Mutational analysis of a nanobody modelled against a bacterial DnaJ domain

A largely helical surface that mixes nonpolar side chains with amides and charges poses two problems at once: a binder has to cover the former while offering partners to any polar groups it buries. The site examined here, on a bacterial heat shock protein DnaJ domain protein, was of this kind. All structures and binding effects were computed rather than measured, and the predictions could be wrong.

Target sequence: MHSFEKIMKAKSLLGLREKASLKEIKNKYKNLMKKWHPDKHKDNYEQATQMSMQINEAYKIILDYCNSYEYPLDEESIKKSTYTPEEWWHNKFGHNQHNI

Starting nanobody sequence: QVQLQESGGGLVQAGGSLRLSCAASGRKSNFVLMGWYRQAPGKERELVATITLSGSTIYADSVRGRFTIARDNAKNTVYLQMNSLNPEDTAVYYCNALPAEQIGDPDGFYWGQGTQVTVSS

The two are predicted to dock like this:
Amino acid sequence: MHSFEKIMKAKSLLGLREKASLKEIKNKYKNLMKKWHPDKHKDNYEQATQMSMQINEAYKIILDYCNSYEYPLDEESIKKSTYTPEEWWHNKFGHNQHNI
Amino acid sequence: QVQLQESGGGLVQAGGSLRLSCAASGRKSNFVLMGWYRQAPGKERELVATITLSGSTIYADSVRGRFTIARDNAKNTVYLQMNSLNPEDTAVYYCNALPAEQIGDPDGFYWGQGTQVTVSS
């Protein structure tokens, strides 16, 4: 696991918000790499190369963070994560009123 | 806004040394790239050295081993130590910097006004 400082710098460099899906992270990476590809920046090749390298390293750090995360996969956790707004409401408040 | 101010240029004899500084002022930002370029009369602007936030560097072949780029992240300042100067190093030296907020825009560099370096034989 990378350090807190390395993960925070990688998040900042990729411009990630406080919550992001893995799909969003991959899309952000791909878009940044397209913009910074050195072949597109002949008059700034060296800085584009440095930026591409930084984007690649930041992406690797963020993927390592995401890949080490343990998702709860028990039935109850999955059920709660898939509630519709109505189901969430009933499970949050319905029991308290039903059996008083 | 970010403003970049170069200093440390001047006249020096061949074989001498100079240290350029470039301080960023205005908005407080982390700069993911800072660099030095130079332009001699009648020539295109060329890279001299560039440095990442983490300290990784690239140098032009013509200056490798003679020049050293360094940065002070607390001061948002980049330096260029120039040793063993020769007359072909005579140019206006420009610094640039890319703040983290501009990473989505490769044209989002800020540039200084430049400082003259003149190396006499």

Residues were numbered sequentially along each chain, without an antibody numbering scheme. All mutations were in the nanobody. Each mutant was made from, and compared with, the best design up to that point, termed the reference.

A100V altered a CDR3 alanine that only grazed target S12. Introducing it was predicted to raise binding, and the mutant became the reference. The valine packed against S12, suggesting that its two extra methyl groups filled space that alanine had left open.

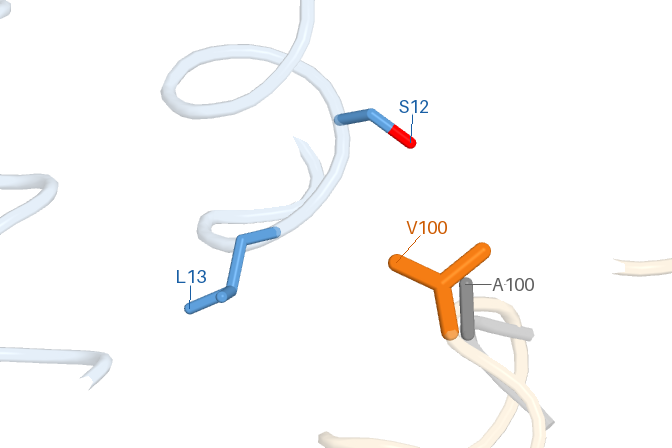
A100V beside target S12 and L13, with the old side chain gray, the new one orange and target residues blue, as in all close-ups. Throughout, dashed lines are the polar contacts of just the one model drawn; the text goes by what most predictions agree on, which may be fewer bonds.

I58G/F109S removed a CDR2 side chain resting on target E46 and Q50 and a CDR3 ring resting on target W36 and Q47. The pair sharply lowered predicted affinity and was discarded. No reliable complex was obtained, plausibly because two sizeable nonpolar surfaces were lost together.

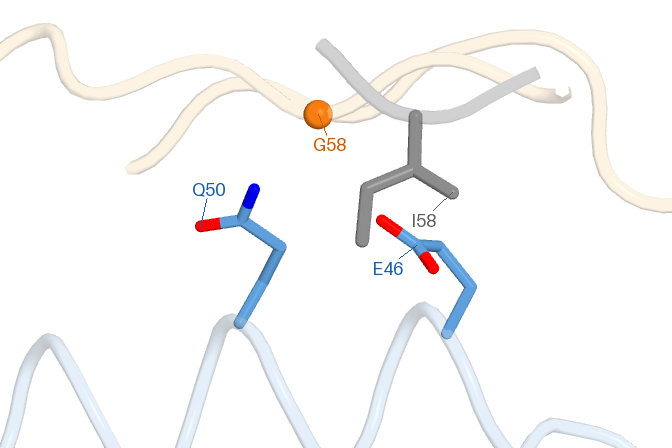
I58G with target E46 and Q50.

L33S/G104F changed a CDR1 leucine that lay against target Q47, Q50 and M51, and a CDR3 glycine whose backbone hydrogen-bonded to target K35. In their presence, modelled binding appeared diminished, and the reference stood. S33 hydrogen-bonded to Q47 and still touched M51, while F104 spread over target L14, G15, K28, L32 and K35 without the backbone bond. Nanobody L53 reached target K9, but nanobody T50 lost hydrogen bonds to Q47 and Q50. The added packing apparently did not repay these losses.

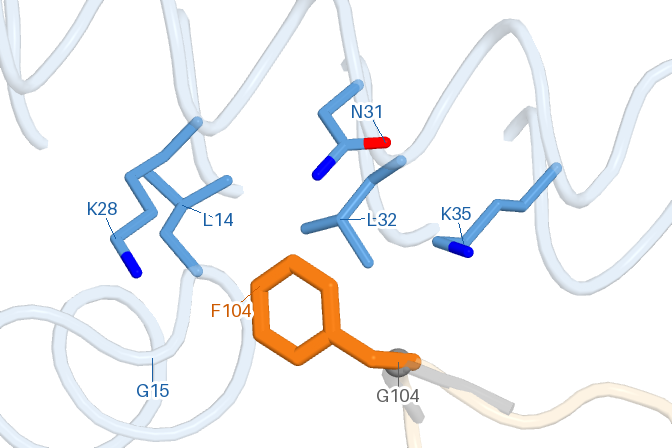
G104F with target L14, G15, K28, L32 and K35.

T52D/L98W replaced a CDR2 threonine touching target Q50 and Q54 and a CDR3 leucine touching target W36. Introducing both was predicted to lower binding greatly, and neither was kept. The mutant could not be placed with confidence. A partly buried carboxylate or an oversized indole could each have been responsible.

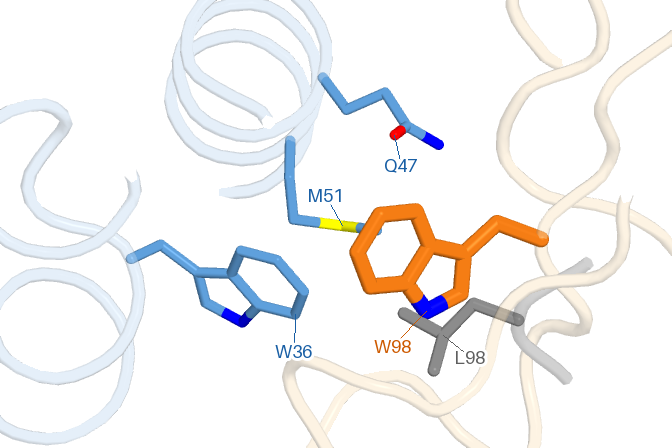
L98W with target W36, Q47 and M51.

G104K/F109Y affected the glycine bonded to target K35 and the ring against target W36 and Q47. Computed affinity fell steeply, leaving the reference in place. No dependable binding geometry emerged. Lysine may have restricted the loop or been repelled by K35, and tyrosine added a hydroxyl that may have lacked room or a partner.

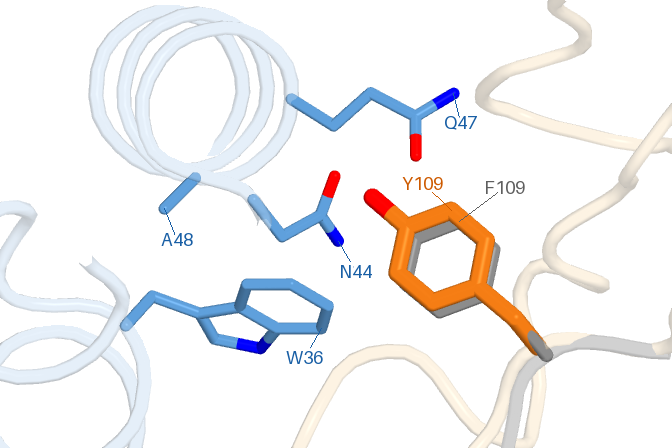
F109Y, laid onto the reference pose, with target W36, N44, Q47 and A48.

L98E/F109Y changed two CDR3 residues that both leaned on target W36, with F109 also touching target Q47. Modelled binding appeared severely diminished, and the pair was dropped. Again there was no credible pose. A charge beside the indole would probably be costly, but F109Y was never tested alone, so its share remained unknown.

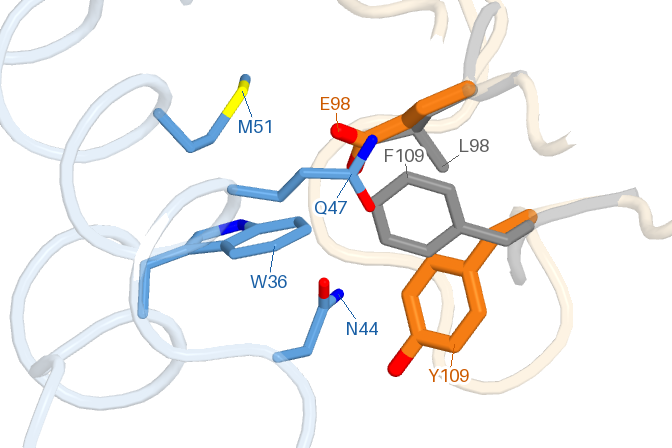
L98E/F109Y, laid onto the reference pose, with target W36, N44, Q47 and M51.

T50N/I103Y altered a CDR2 threonine that packed and hydrogen-bonded with target Q47 and Q50, and a CDR3 isoleucine seated among target L13, L14, L32 and M51 with its backbone bonded to target W36. Introducing the pair was expected to weaken binding substantially, and it was rejected. The complex was left unresolved. Asparagine may have misplaced the polar contacts, or tyrosine may have overfilled the hydrophobic pocket.

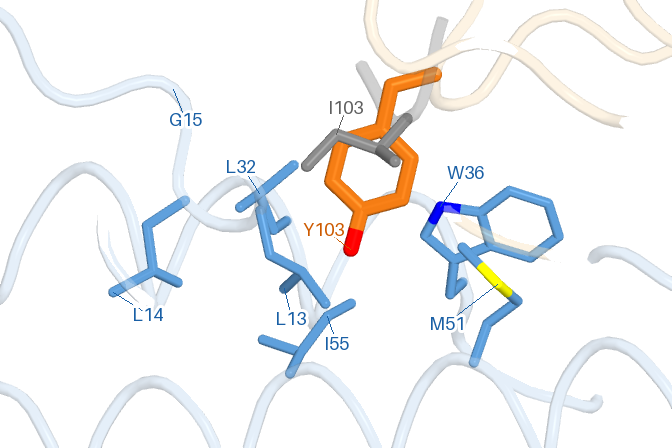
I103Y with target L13, L14, L32, W36 and M51.

N30F/T52A changed a CDR1 asparagine with no persistent target contact and the threonine touching target Q50 and Q54. The mutations raised predicted affinity, and both entered the reference. F30 packed on target K9 and S12, while A52 retained only Q54. A ring lying along the lysine's aliphatic stem offered a plausible gain, although the smaller residue at 52 may also have contributed.

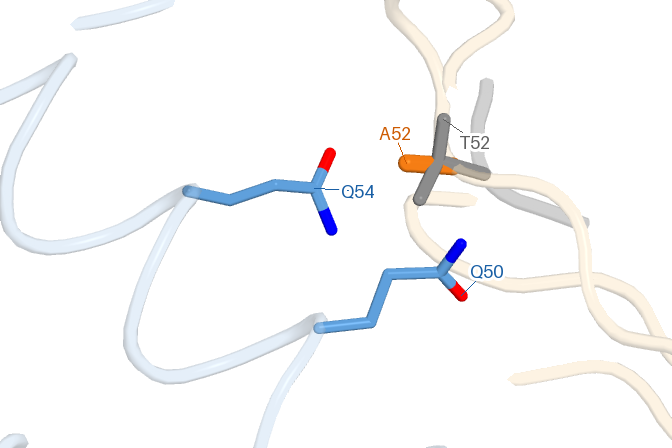
T52A with target Q50 and Q54.

S56N replaced a CDR2 serine that hydrogen-bonded through its backbone to target Q50. In its presence, modelled binding appeared essentially unaffected, and serine was retained. Asparagine kept that bond and added another to Q50, which perhaps did little more than replace a bond to water.

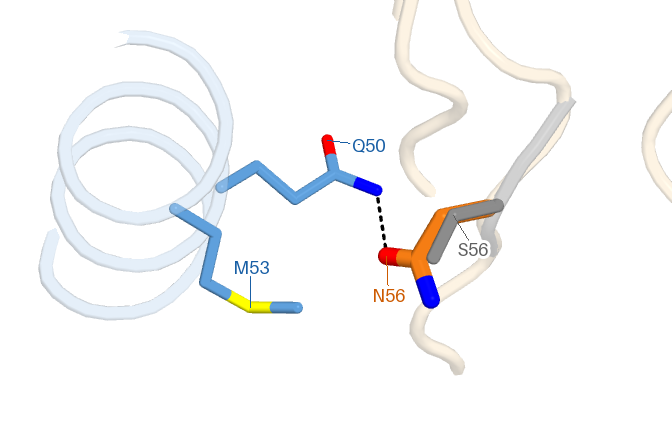
S56N with target Q50 and M53.

L98V shortened the leucine resting on target W36. Introducing it was predicted to lower binding, so leucine stayed. The valine packed on target M51 instead, suggesting that it could not reach the indole and that the methionine was a poorer substitute.

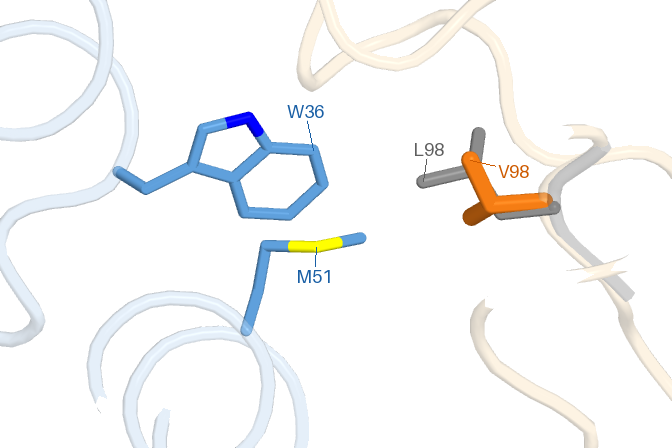
L98V with target W36 and M51.

L53Q changed a CDR2 leucine whose backbone hydrogen-bonded to target Q54. The mutation reduced computed affinity and was not adopted. Glutamine touched target K9, but the backbone bond was gone, possibly because the loop had shifted.

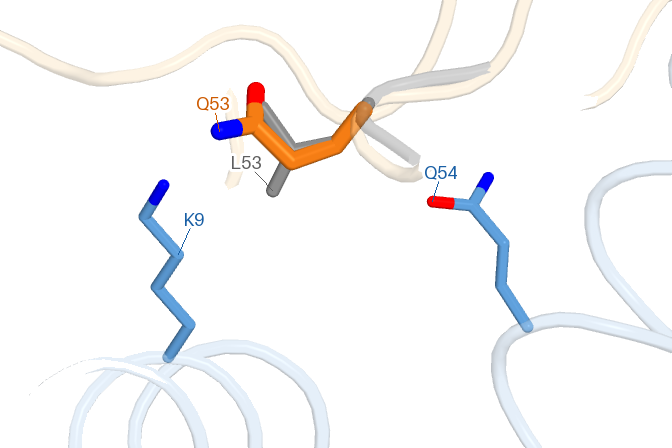
L53Q with target K9 and Q54.

F109N exchanged the ring against target W36 and Q47 for a small amide. Modelled binding appeared greatly diminished, and the reference was unchanged. N109 merely brushed Q47. Nanobody Y37 lost its hydrogen bond to target N44 and its packing on Q47, and nanobody T50 lost its bond to Q47. New contacts from nanobody L53 and L98, to target K9 and M51 respectively, did not compensate. The ring therefore seemed both to cover W36 and to support the neighbouring polar network, consistent with the earlier mutants at this position.

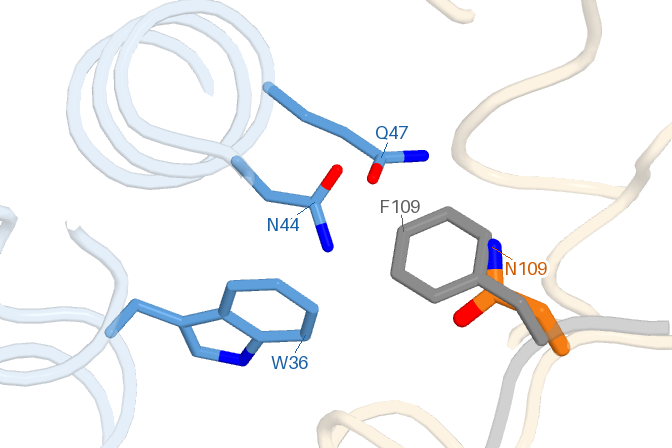
F109N with target W36, N44 and Q47.

V32P/I103V altered a CDR1 valine that touched target L13 and M51, with a backbone bond to target Q54, and the isoleucine that touched target L13, L32 and M51, with a backbone bond to target W36. Introducing them was predicted to raise binding, and both were carried forward. Each position kept these contacts, and nanobody L33 gained packing on W36. Proline may have stiffened CDR1, or valine may have allowed closer seating; their effects were not separated.

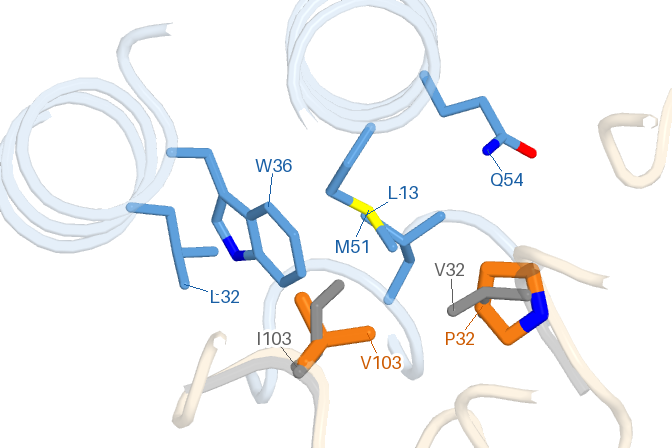
V32P/I103V with target L13, L32, W36, M51 and Q54.

P32H/N96S replaced that proline, which contacted target L13, M51 and Q54, and a CDR3 asparagine hydrogen-bonded to target Q47. Predicted affinity dropped sharply, and the pair was set aside. No trustworthy pose was found. Histidine may have been too bulky and polar for the patch, and serine too short to reach Q47.

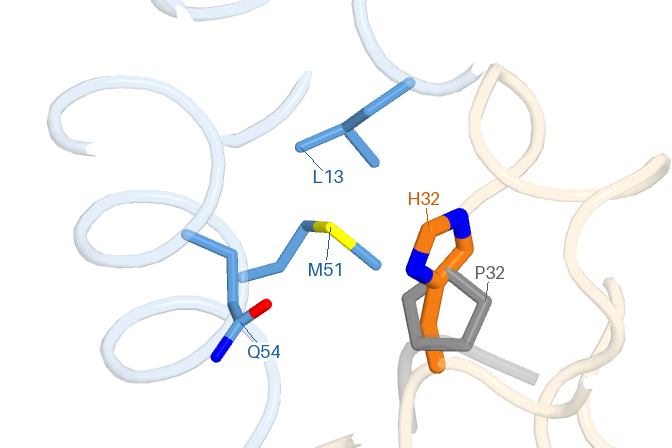
P32H with target L13, M51 and Q54.

A52N/V103I enlarged the alanine against target Q54 and restored isoleucine in place of the valine contacting target L13, L32, W36 and M51. In their presence, modelled binding appeared weaker, so A52 and V103 remained. N52 added packing on target Q50, and I103 added target L14. The contacts did not explain the decline, although it agreed with a preference for smaller residues at one or both positions.

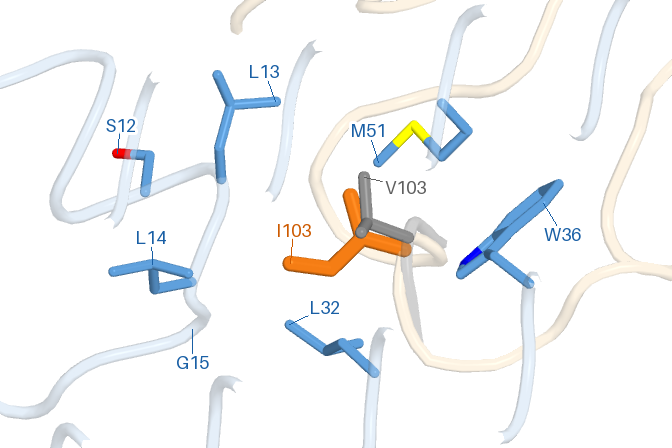
V103I with target L13, L14, L32, W36 and M51.

L33F enlarged the leucine that now lay against target W36, Q47, Q50 and M51. Introducing it was predicted to lower binding markedly, and it was discarded. The ring kept all of these partners except W36. Nanobody Y37 no longer packed on Q47, and nanobody T50 lost both its packing on target E46 and its bond to Q47. The rigid ring probably wedged this part of the interface apart.

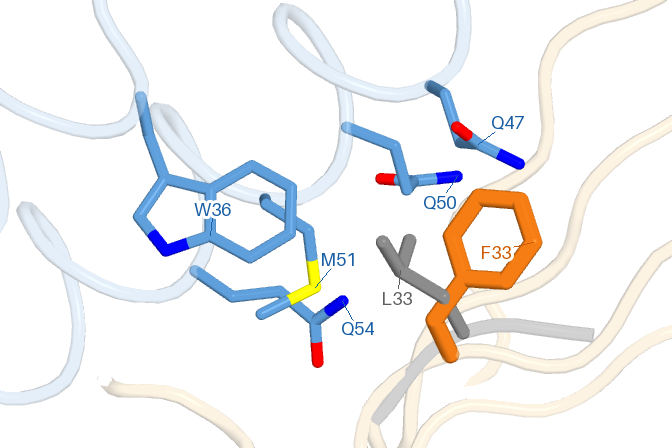
L33F with target W36, Q47, Q50, M51 and Q54.

F30R/G104Y changed the ring on target K9 and S12 and the glycine bonded to target K35. The pair greatly reduced computed affinity and was not retained. No convincing complex resulted. Arginine would have brought like charge toward K9, and tyrosine, like the other large replacements at 104, may have distorted the loop.

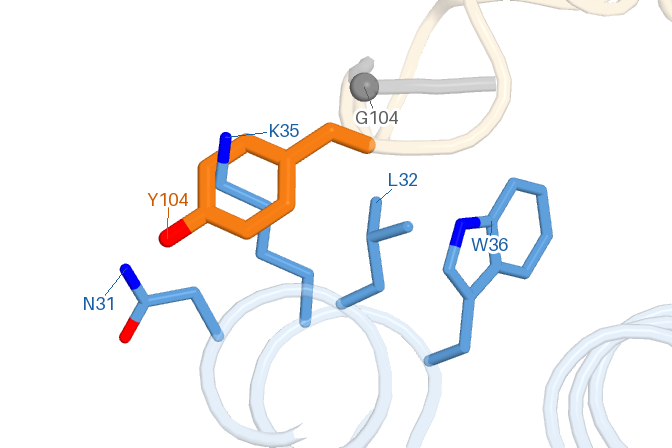
G104Y, laid onto the reference pose, with target N31, L32, K35 and W36.

G35D/D105S altered a CDR1 glycine and a CDR3 aspartate that only skimmed target Q47 and W36, respectively. Modelled binding appeared strongly diminished, and the reference stood. The mutant had no reliable pose, which such sparse contacts did not explain. Crowding by D35 or a change in CDR3 shape was conceivable.

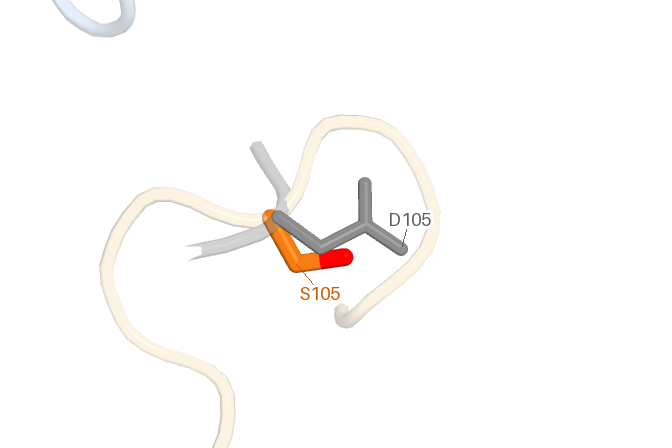
D105S, laid onto the reference pose, with no target residue close enough to be drawn.

N96G/L98H replaced the asparagine bonded to target Q47 and the leucine on target W36. Introducing both was predicted to lower binding greatly, and neither was adopted. G96 made no lasting contact, while H98 packed on target W36 and M51. Nanobody L33, Y37 and T50 lost contacts with target W36, N44 and E46, respectively. Either the missing amide or the more polar ring could have unsettled these neighbours.

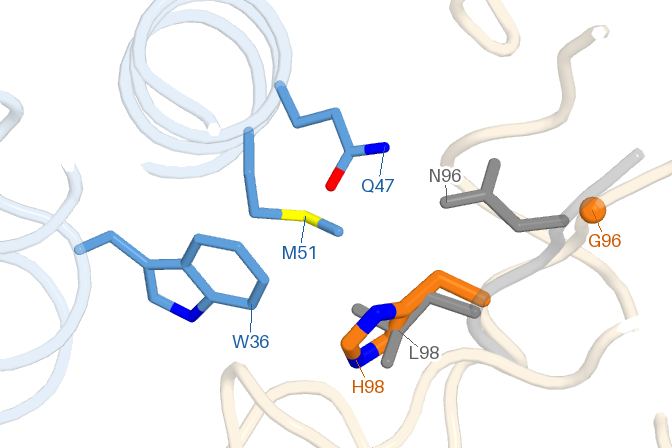
N96G/L98H with target W36, Q47 and M51.

The best design overall was thus N30F/V32P/T52A/A100V/I103V. Its interface was modelled with confidence, and its predicted binding was far better than that of the starting nanobody.

Final sequence: QVQLQESGGGLVQAGGSLRLSCAASGRKSFFPLMGWYRQAPGKERELVATIALSGSTIYADSVRGRFTIARDNAKNTVYLQMNSLNPEDTAVYYCNALPVEQVGDPDGFYWGQGTQVTVSS

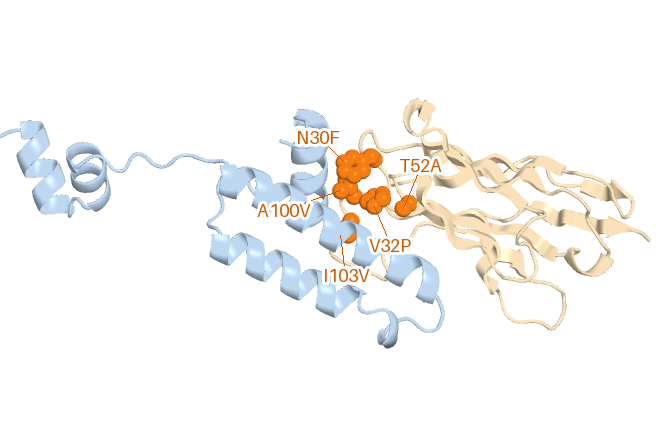
The final complex, with the target pale blue, the nanobody pale orange and side chains that differ from the start shown as orange spheres.

Taken together, the predictions favored closely fitted nonpolar side chains around target W36 and M51. Single mutations supported leucine at nanobody positions 33 and 98 and phenylalanine at 109. They also supported valine at 100, beside target S12 and L13, and leucine at 53, whose backbone bonded to target Q54. F30 against target K9 and S12, P32 and V103 against target L13 and M51, and a small A52 were favored as well, though only as members of pairs.

The better-scoring models also preserved a polar network in which nanobody Y37, T50 and N96 hydrogen-bonded to target Q47, with further bonds from Y37 to target N44 and T50 to target Q50. Nanobody I58 covered target E46 and Q50, and G104 supplied a backbone bond to target K35. The predictions disfavored an aromatic ring at 33, a shorter residue at 98 and a small polar residue at 109. Paired mutants also argued, less directly, against bulk at 103 or 104 and against new charges within the packed surface. Additional contacts were not reliably helpful, particularly when they came at the expense of the bonds to target Q47.